The starting design is a 115-residue nanobody (VHH) modelled against a carrier domain-containing protein from a Bacteroidota bacterium. All structures here are predictions, and each statement about binding rests on calculations from them rather than on measurement.

Target sequence: MGLDSVEIVVETEKRLGITISNKNAEKTEKVQELYDCAWKYVEAKQNADPSINKLSKKEVEEIVLQVLYEITGVEKEAITSEKSIASDLGID

Starting nanobody sequence: QVQLVESGGALVQPGGSLRLSCAASGFTVRDYGMRWYRQAPGKEREWVAGMSRRSNGKSYEDSVKGRFTISRDDARNTVYLQMNSLKPEDTAVYYCNVYIWANYWGQGTQVTVSS

A model of the two together, with the target as the first chain:
Amino acid sequence: MGLDSVEIVVETEKRLGITISNKNAEKTEKVQELYDCAWKYVEAKQNADPSINKLSKKEVEEIVLQVLYEITGVEKEAITSEKSIASDLGID
Amino acid sequence: QVQLVESGGALVQPGGSLRLSCAASGFTVRDYGMRWYRQAPGKEREWVAGMSRRSNGKSYEDSVKGRFTISRDDARNTVYLQMNSLKPEDTAVYYCNVYIWANYWGQGTQVTVSS
């Protein structure tokens, strides 16, 4: 896991108020996998505490997309769900 | 405050090379994702290349991959776009971009590839 991959996960955790296990983070190779992983944790958090404002899956995905945009320098329209985070988005 | 200034645009023949520079002030380029865009007359602005913050991760639009290289000089607070094997379709105004709390753009530099 390269530096960009670690920063992407850490910033995602910070913005969504979640803690992603190392095992689950290691499974997120593609953009869609990071979206799904983040959503799984957010959904669990929201189910456990009904007093917090709920985000939809789409809103979670938009937050993750913004993290990718800010860190990688790739245009948002080019960050599609099938892209590999490491090889397609910012690591040669 | 945040300012980006592009330079290095010129008229070149097909097959030629150019290096564009983007001098930044008001922020540290290493701390942010940096991007090059281009806009040909009458067309929408398109993303060309990006460089991830704090690392050497680089990404390119398909039509420039293998011909263009983005790079960063942290000591000069400057981002570059090395453009090789230039084609007439690369003719455009080239813009540097950063997102901090909003998108910031430079004034652009004109690249013209013409025989």
């Amino acid at each position: 896991m390269g530096l960009d991959s670690v920063e992407i996960v850490v910033e995602t955790e910070k913005r969504l108020g979640i803690t992603i296990s190392n095992k689950n983070a290691e499974k997120t190779e593609k953009v869609q996998e990071l979206y799904d992983c983040a959503w799984k944790y957010v959904e669990a958090k929201q189910n456990a505490d009904p007093s917090i404002n709920k985000l939809s899956k789409k809103e979670v995905e938009e937050i993750v997309l913004q993290v990718l945009y800010e860190i990688t320098g790739v245009e948002k329209e080019a960050i599609t769900s099938e892209k590999s985070i490491a090889s397609d988005l910012g690591i040669d | 405050q945040v300012q980006l200034v592009e330079s290095g645009g010129a008229l070149v023949q097909p097959g030629g090379s150019l290096r564009l520079s983007c001098a930044a002030s008001g922020f540290t380029v290493r701390d942010y994702g940096m991007r090059w865009y281009r806009q040909a007359p009458g067309k929408e602005r398109e993303w060309v290349a990006g460089m991830s913050r704090r690392s050497n991760g680089k990404s390119y639009e398909d039509s420039v991959k293998g011909r263009f290289t983005i790079s960063r000089d942290d000591a000069r607070n400057t981002v570059y776009l090395q453009m090789n094997s230039l084609k007439p379709e690369d003719t455009a105004v080239y813009y540097c971009n950063v997102y901090i709390w909003a998108n910031y753009w430079g004034q652009g530099t004109q690249v013209t590839v013409s025989s």

Numbering is sequential along each chain, not by an antibody scheme. Nanobody Arg35, Tyr37, Trp47, Tyr99 and Asn103 lie against the target stretch from Tyr69 to Ala78. CDR2 reaches the target's acidic Asp4 and Glu7 and bonds to its backbone at Ile71, Thr72, Leu89 and Gly90. All mutations are in the nanobody, and each mutant is made from and compared with the template, the best design up to that point.

The first mutant combines Gly50Ser and Tyr99Arg. Gly50 grazes target Thr72 and Gly73, while Tyr99 rests against target Tyr69 and Glu70. The pair is predicted to weaken binding greatly. No reliable pose emerges; crowding at position 50 or loss of the aromatic ring could be responsible.

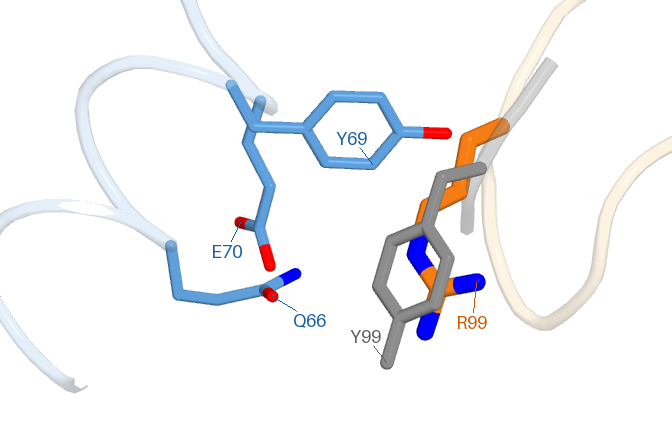
Tyr99Arg near target Gln66, Tyr69 and Glu70, with the old side chain gray, the new one orange and target residues blue. In every panel, a dashed line is a polar contact in that particular model; the description keeps to bonds found in a majority of the models.

Ser52Leu replaces a CDR2 serine that hydrogen-bonds to target Asp4 and lies against Thr72, pairing with its backbone. The expected effect on affinity is strongly detrimental. The complex cannot be modelled with confidence, perhaps because a branched, wholly nonpolar side chain suits this acidic neighborhood poorly.

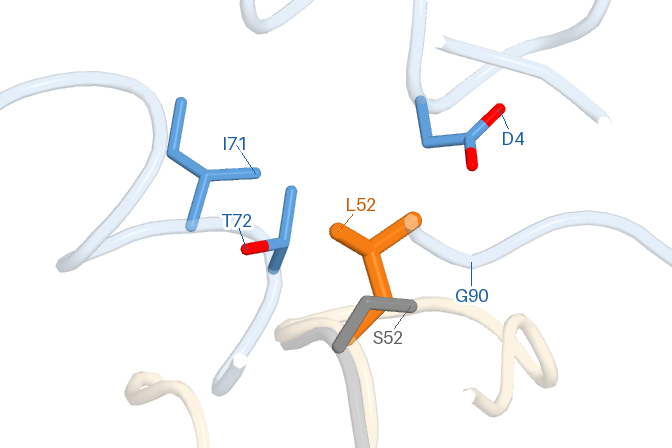
Ser52Leu near target Asp4, Ile71, Thr72 and Gly90.

Arg53Glu reverses the charge of a residue that forms a salt bridge with target Glu7 and both packs and pairs backbones with Ile71. Calculations indicate that it strongly disfavors complex formation. The pose becomes uncertain, plausibly because the new carboxylate repels Glu7.

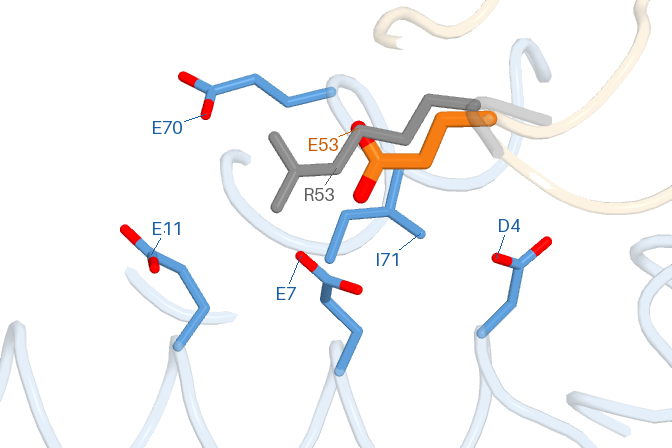
Arg53Glu near target Asp4, Glu7, Glu11 and Ile71.

Gly33Leu is tested with Ser59Gln. Gly33 shares a backbone hydrogen bond with target Glu70, and Ser59 bonds to the backbone of target Leu89 and Gly90. Together they are predicted to weaken binding sharply. No dependable placement is found; either longer side chain might overfill its space.

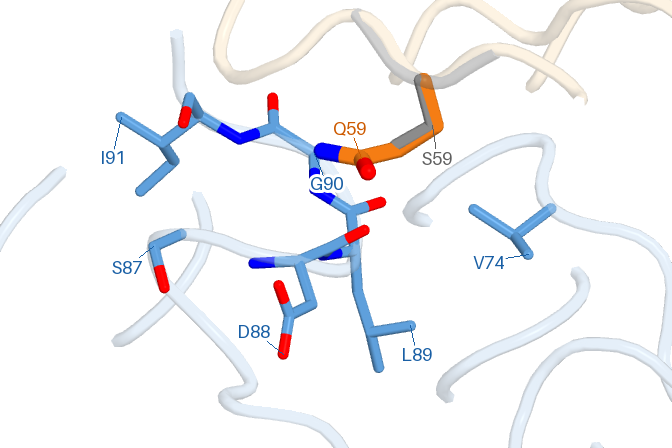
Ser59Gln, laid onto the template's pose, near target Leu89, Gly90 and Ile91.

Arg54Leu alters another salt-bridge partner of target Glu7. The computed effect on affinity is detrimental. The binding mode is left unresolved, which suggests that positive charge matters here even with Arg53 still present.

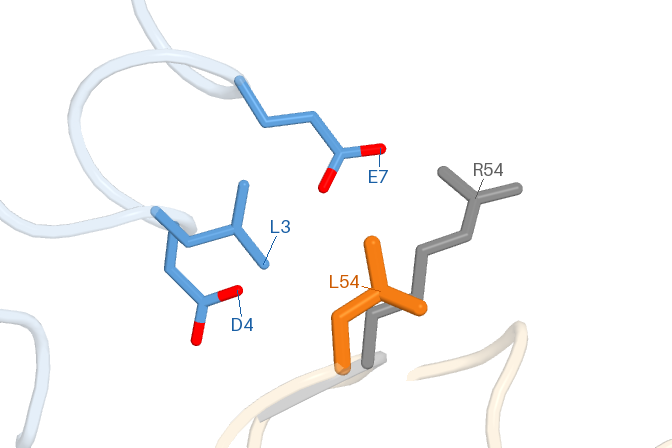
Arg54Leu near target Leu3, Asp4 and Glu7.

Tyr99Asn exchanges the CDR3 ring lying on target Tyr69 and Glu70 for a small amide. The calculations indicate that this disfavors the complex. No trustworthy pose results, probably because asparagine cannot cover the same surface.

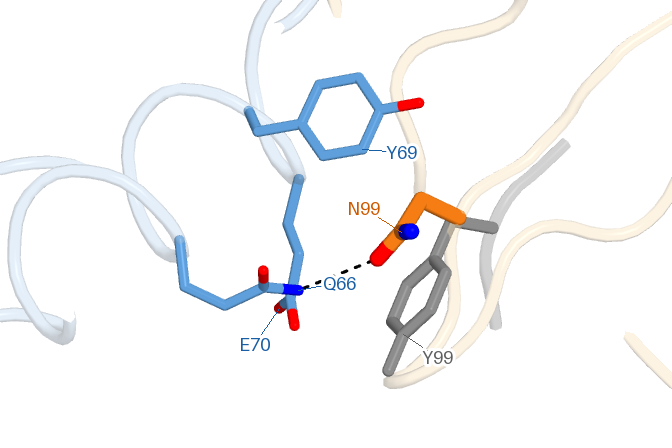
Tyr99Asn near target Gln66, Tyr69 and Glu70.

Asn97Val changes a CDR3 residue that only brushes target Tyr69. It is predicted to weaken binding. The nanobody's placement becomes doubtful, a result that so slight a contact does not explain. The template remains the starting design.

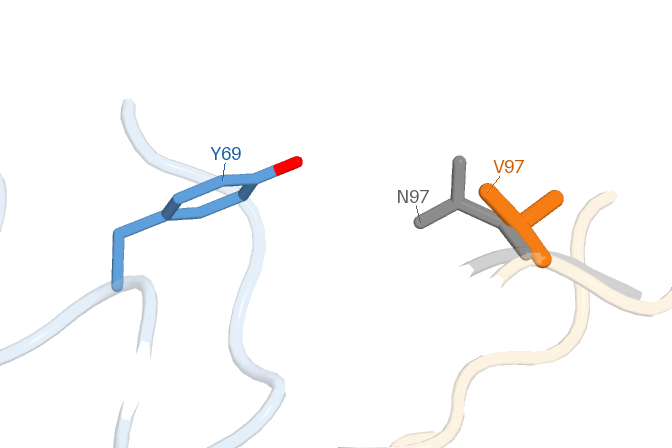
Asn97Val near target Tyr69.

Ser52Arg returns to the serine that contacts target Asp4 and Thr72. The expected effect on affinity is beneficial, and this mutant becomes the template. Arg52 gives up the Asp4 bond but keeps the Thr72 backbone pairing and packs against both Ile71 and Thr72. Nanobody Lys58 gains a backbone bond to target Ile91, while Ser59 loses its bonds. Unlike leucine, arginine can presumably pack with a flexible stem while presenting positive charge to an acidic surface.

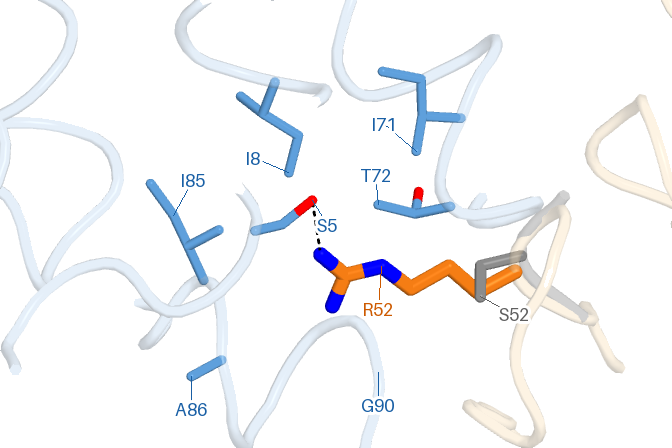
Ser52Arg near target Ile8, Ile71, Thr72 and Gly90.

Gly50Ser and Gly57Ala add side chains to two CDR2 glycines, the first grazing target Thr72 and Gly73, the second Gly90 and Ile91. By calculation, the pair disfavors complex formation. Ser50 bonds to the Gly73 backbone and packs against Gly73 and Val74, Ala57 meets Gly90, and nanobody Arg35 and Ser59 gain backbone partners. However, Trp47 loses its bond to target Gly73 and Arg52 its pairing with Thr72, so the added contacts may displace more useful ones.

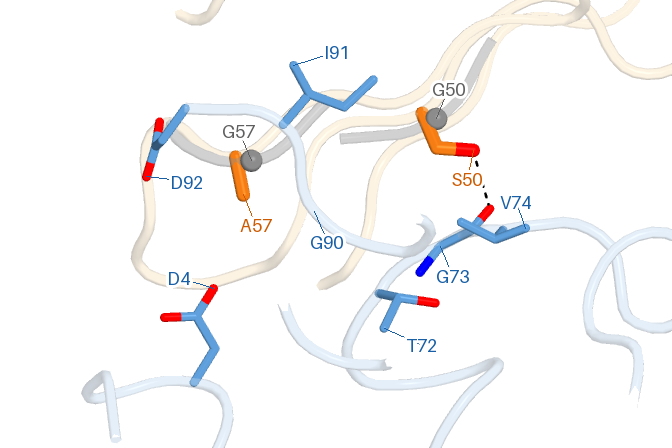
Gly50Ser and Gly57Ala near target Thr72, Gly73, Val74, Gly90 and Ile91.

Arg35Phe is paired with Asn56Thr. Arg35 bonds to the backbone of target Tyr69 and lies against Tyr69 and Gly73, whereas Asn56 only skims target Ile91 and Asp92. Binding is predicted to be much weaker. The model settles on no clear arrangement; Arg35 had more contact to lose, but this mutant cannot separate the mutations.

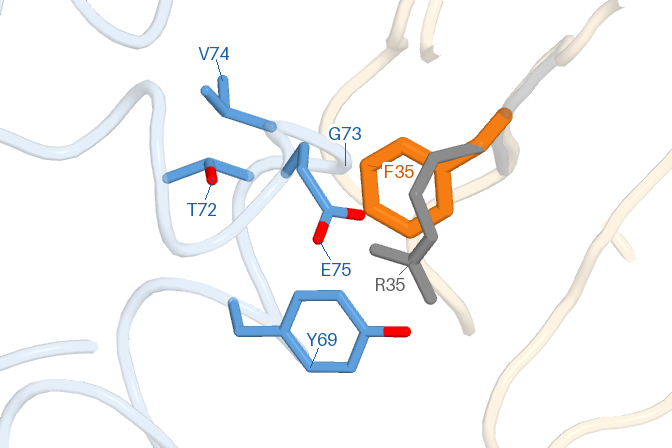
Arg35Phe, laid onto the template's pose, near target Tyr69, Gly73 and Val74.

Lys58Arg keeps the charge of a residue whose backbone pairs with target Ile91. Essentially no effect on affinity is expected, and the template is retained. Arg58 loses that pairing and merely brushes target Gly90, suggesting that the bond contributes little.

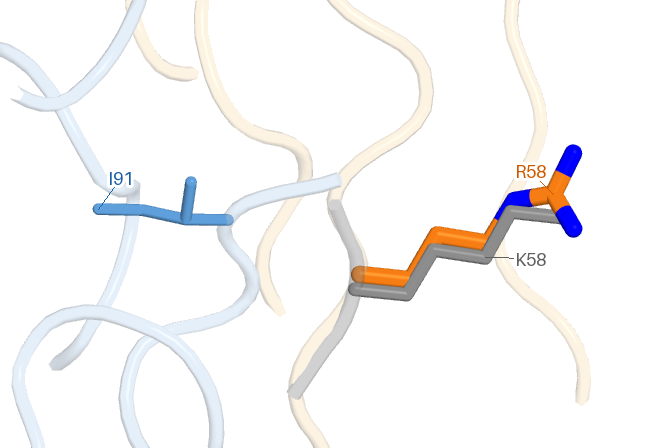
Lys58Arg near target Ile91.

Gly33Ala adds a methyl group to the CDR1 glycine bonded to the backbone of target Glu70. Calculations indicate that it favors complex formation, and it joins Ser52Arg in the template. Ala33 loses that bond and lightly touches the target from Tyr69 to Gly73, while nanobody Arg35 and Ser59 gain bonds to the backbone of target Gly73 and Gly90, respectively. A methyl may fill a small gap or steady the loop without demanding the room that leucine would.

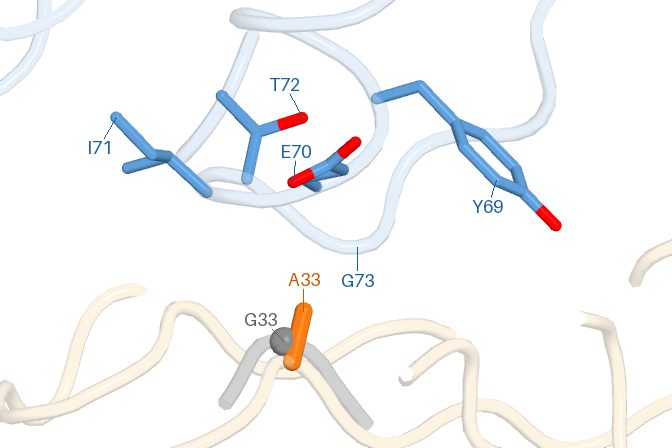
Gly33Ala near target Tyr69, Glu70, Ile71, Thr72 and Gly73.

Arg35Phe is next tested alone, with the template's arginine now bonding to the backbone of both target Tyr69 and Gly73. It is predicted to weaken binding greatly. Phe35 packs against Tyr69, Gly73 and Val74 but makes neither bond, so packing apparently cannot replace hydrogen bonding here.

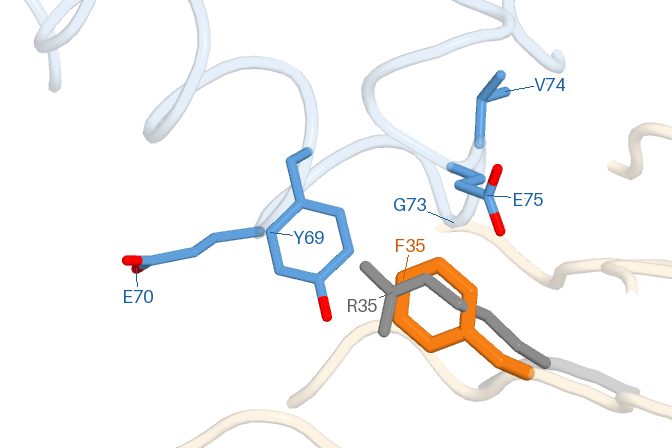
Arg35Phe near target Tyr69, Gly73 and Val74.

Arg35Ser puts a short polar side chain in place of the same arginine, between target Tyr69 and Gly73. The computed effect on affinity is strongly detrimental. Ser35 bonds to Gly73 but no longer reaches Tyr69, and nanobody Tyr37 loses its bond to target Glu75. The position seems to need length as well as a hydrogen-bond donor.

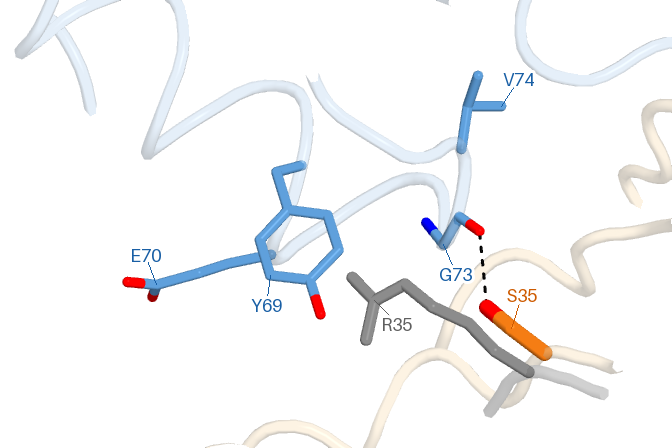
Arg35Ser near target Tyr69, Glu70, Gly73 and Val74.

Arg30Ser changes a CDR1 residue with no persistent target contact. The calculations find it roughly neutral toward complex formation, and it is not carried forward. Ser30 also stays clear of the target, consistent with a position outside the interface.

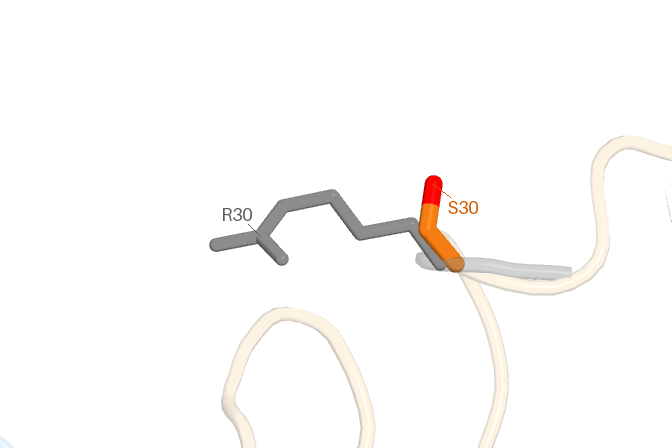
Arg30Ser, with no target residue close enough to be drawn.

Arg35Met and Tyr99His alter two residues flanking target Tyr69, the arginine also holding Gly73 and the tyrosine covering Glu70. The combination is predicted to weaken binding severely. No credible pose is obtained. Methionine lacks arginine's donors and histidine offers a smaller ring, so either or both may contribute.

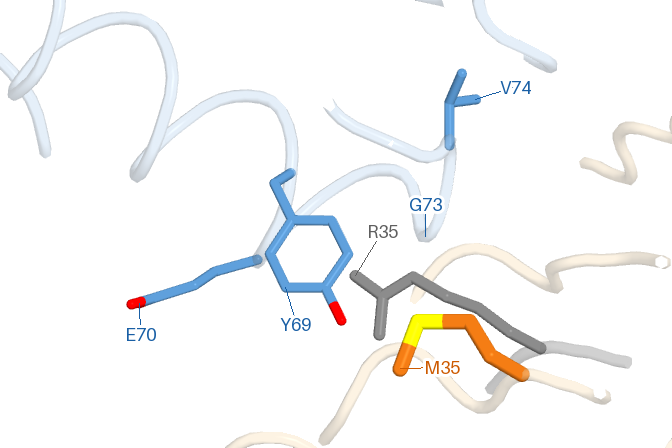
Arg35Met near target Tyr69, Glu70, Gly73 and Val74.

Lys58Arg is then combined with Asn103Asp. In this template Lys58 only grazes target Gly90 and Ile91, and Asn103 hydrogen-bonds to target Tyr69. The expected effect on affinity is beneficial, and both mutations enter the template. Arg58 forms a salt bridge with target Asp92, and Asp103 both bonds to and packs against Tyr69, although Arg35 loses its Gly73 bond. Either new contact could help; Lys58Arg alone was neutral, but on an earlier template, so neither mutation can be credited.

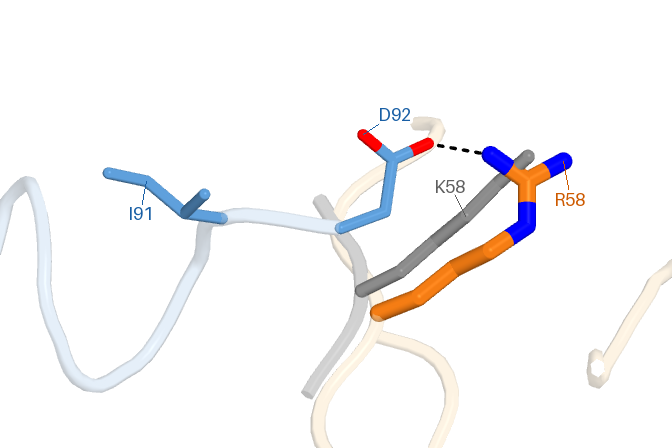
Lys58Arg near target Ile91 and Asp92.

Ser55Arg accompanies Trp101Gly. Ser55 by now only skims target Asp4, and Trp101 makes no lasting target contact. Calculations indicate that the pair favors complex formation, and both are kept. Arg55 still just brushes Asp4 and Gly101 remains out of contact, but Arg52 gains a salt bridge with target Glu7 and packing against Ile91. The benefit may be indirect, through added positive charge or altered loop shape, and the two contributions are not separable.

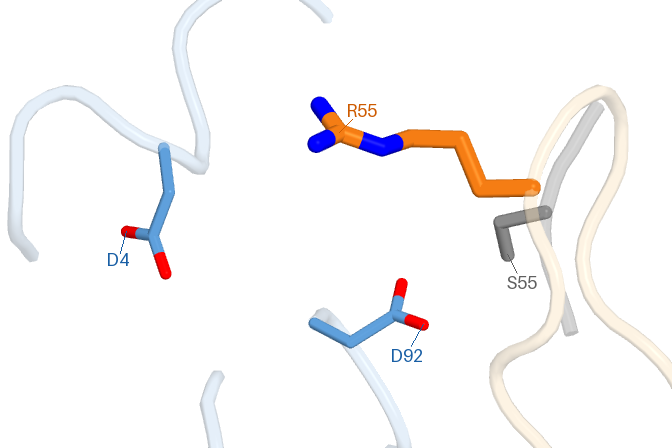
Ser55Arg near target Asp4 and Asp92.

Gly50Thr places a branched side chain where glycine lightly touches target Gly73. It is predicted to weaken binding greatly. The pose is no longer well defined. Together with both Gly50Ser mutants, this suggests that the close approach to the target backbone leaves little room for a side chain.

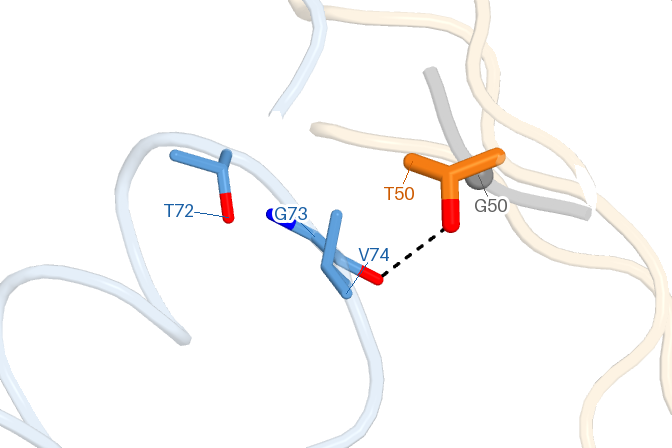
Gly50Thr near target Thr72, Gly73 and Val74.

The best design overall carries Gly33Ala, Ser52Arg, Ser55Arg, Lys58Arg, Trp101Gly and Asn103Asp. It has a confidently modelled interface and is predicted to bind far better than the starting design.

Final nanobody sequence: QVQLVESGGALVQPGGSLRLSCAASGFTVRDYAMRWYRQAPGKEREWVAGMRRRRNGRSYEDSVKGRFTISRDDARNTVYLQMNSLKPEDTAVYYCNVYIGADYWGQGTQVTVSS

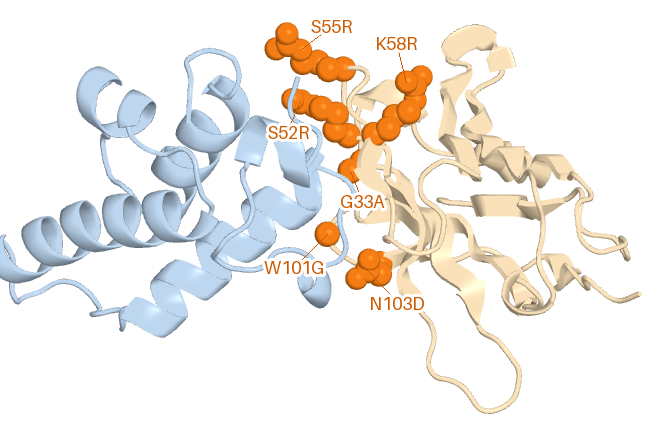
The final complex, with the target pale blue, the nanobody pale orange and side chains that differ from the start as orange spheres.

For this target, the predictions favor positive charge facing Glu7, supplied by nanobody Arg52, Arg53 and Arg54, with the first two also packing against target Ile71. Around target Tyr69 they favor the long hydrogen-bond donor Arg35, the aromatic ring of Tyr99 and an acceptor such as Asp103. Framework Tyr37 and Trp47, never mutated, contact the target from Gly73 to Glu75. Where the chains approach closely, small residues are preferred: alanine at nanobody position 33 and glycine at 50. Gly57 bonds through its backbone to target Asp92 in the final model, where the Arg58 salt bridge does not persist.

The predictions argue against leucine at nanobody positions 52 and 54, negative charge at 53, valine at 97, a side chain at 50, and giving up Arg35 or Tyr99. They also caution against judging a mutation by its new contacts alone, since a gain at one residue can come with losses at its neighbors.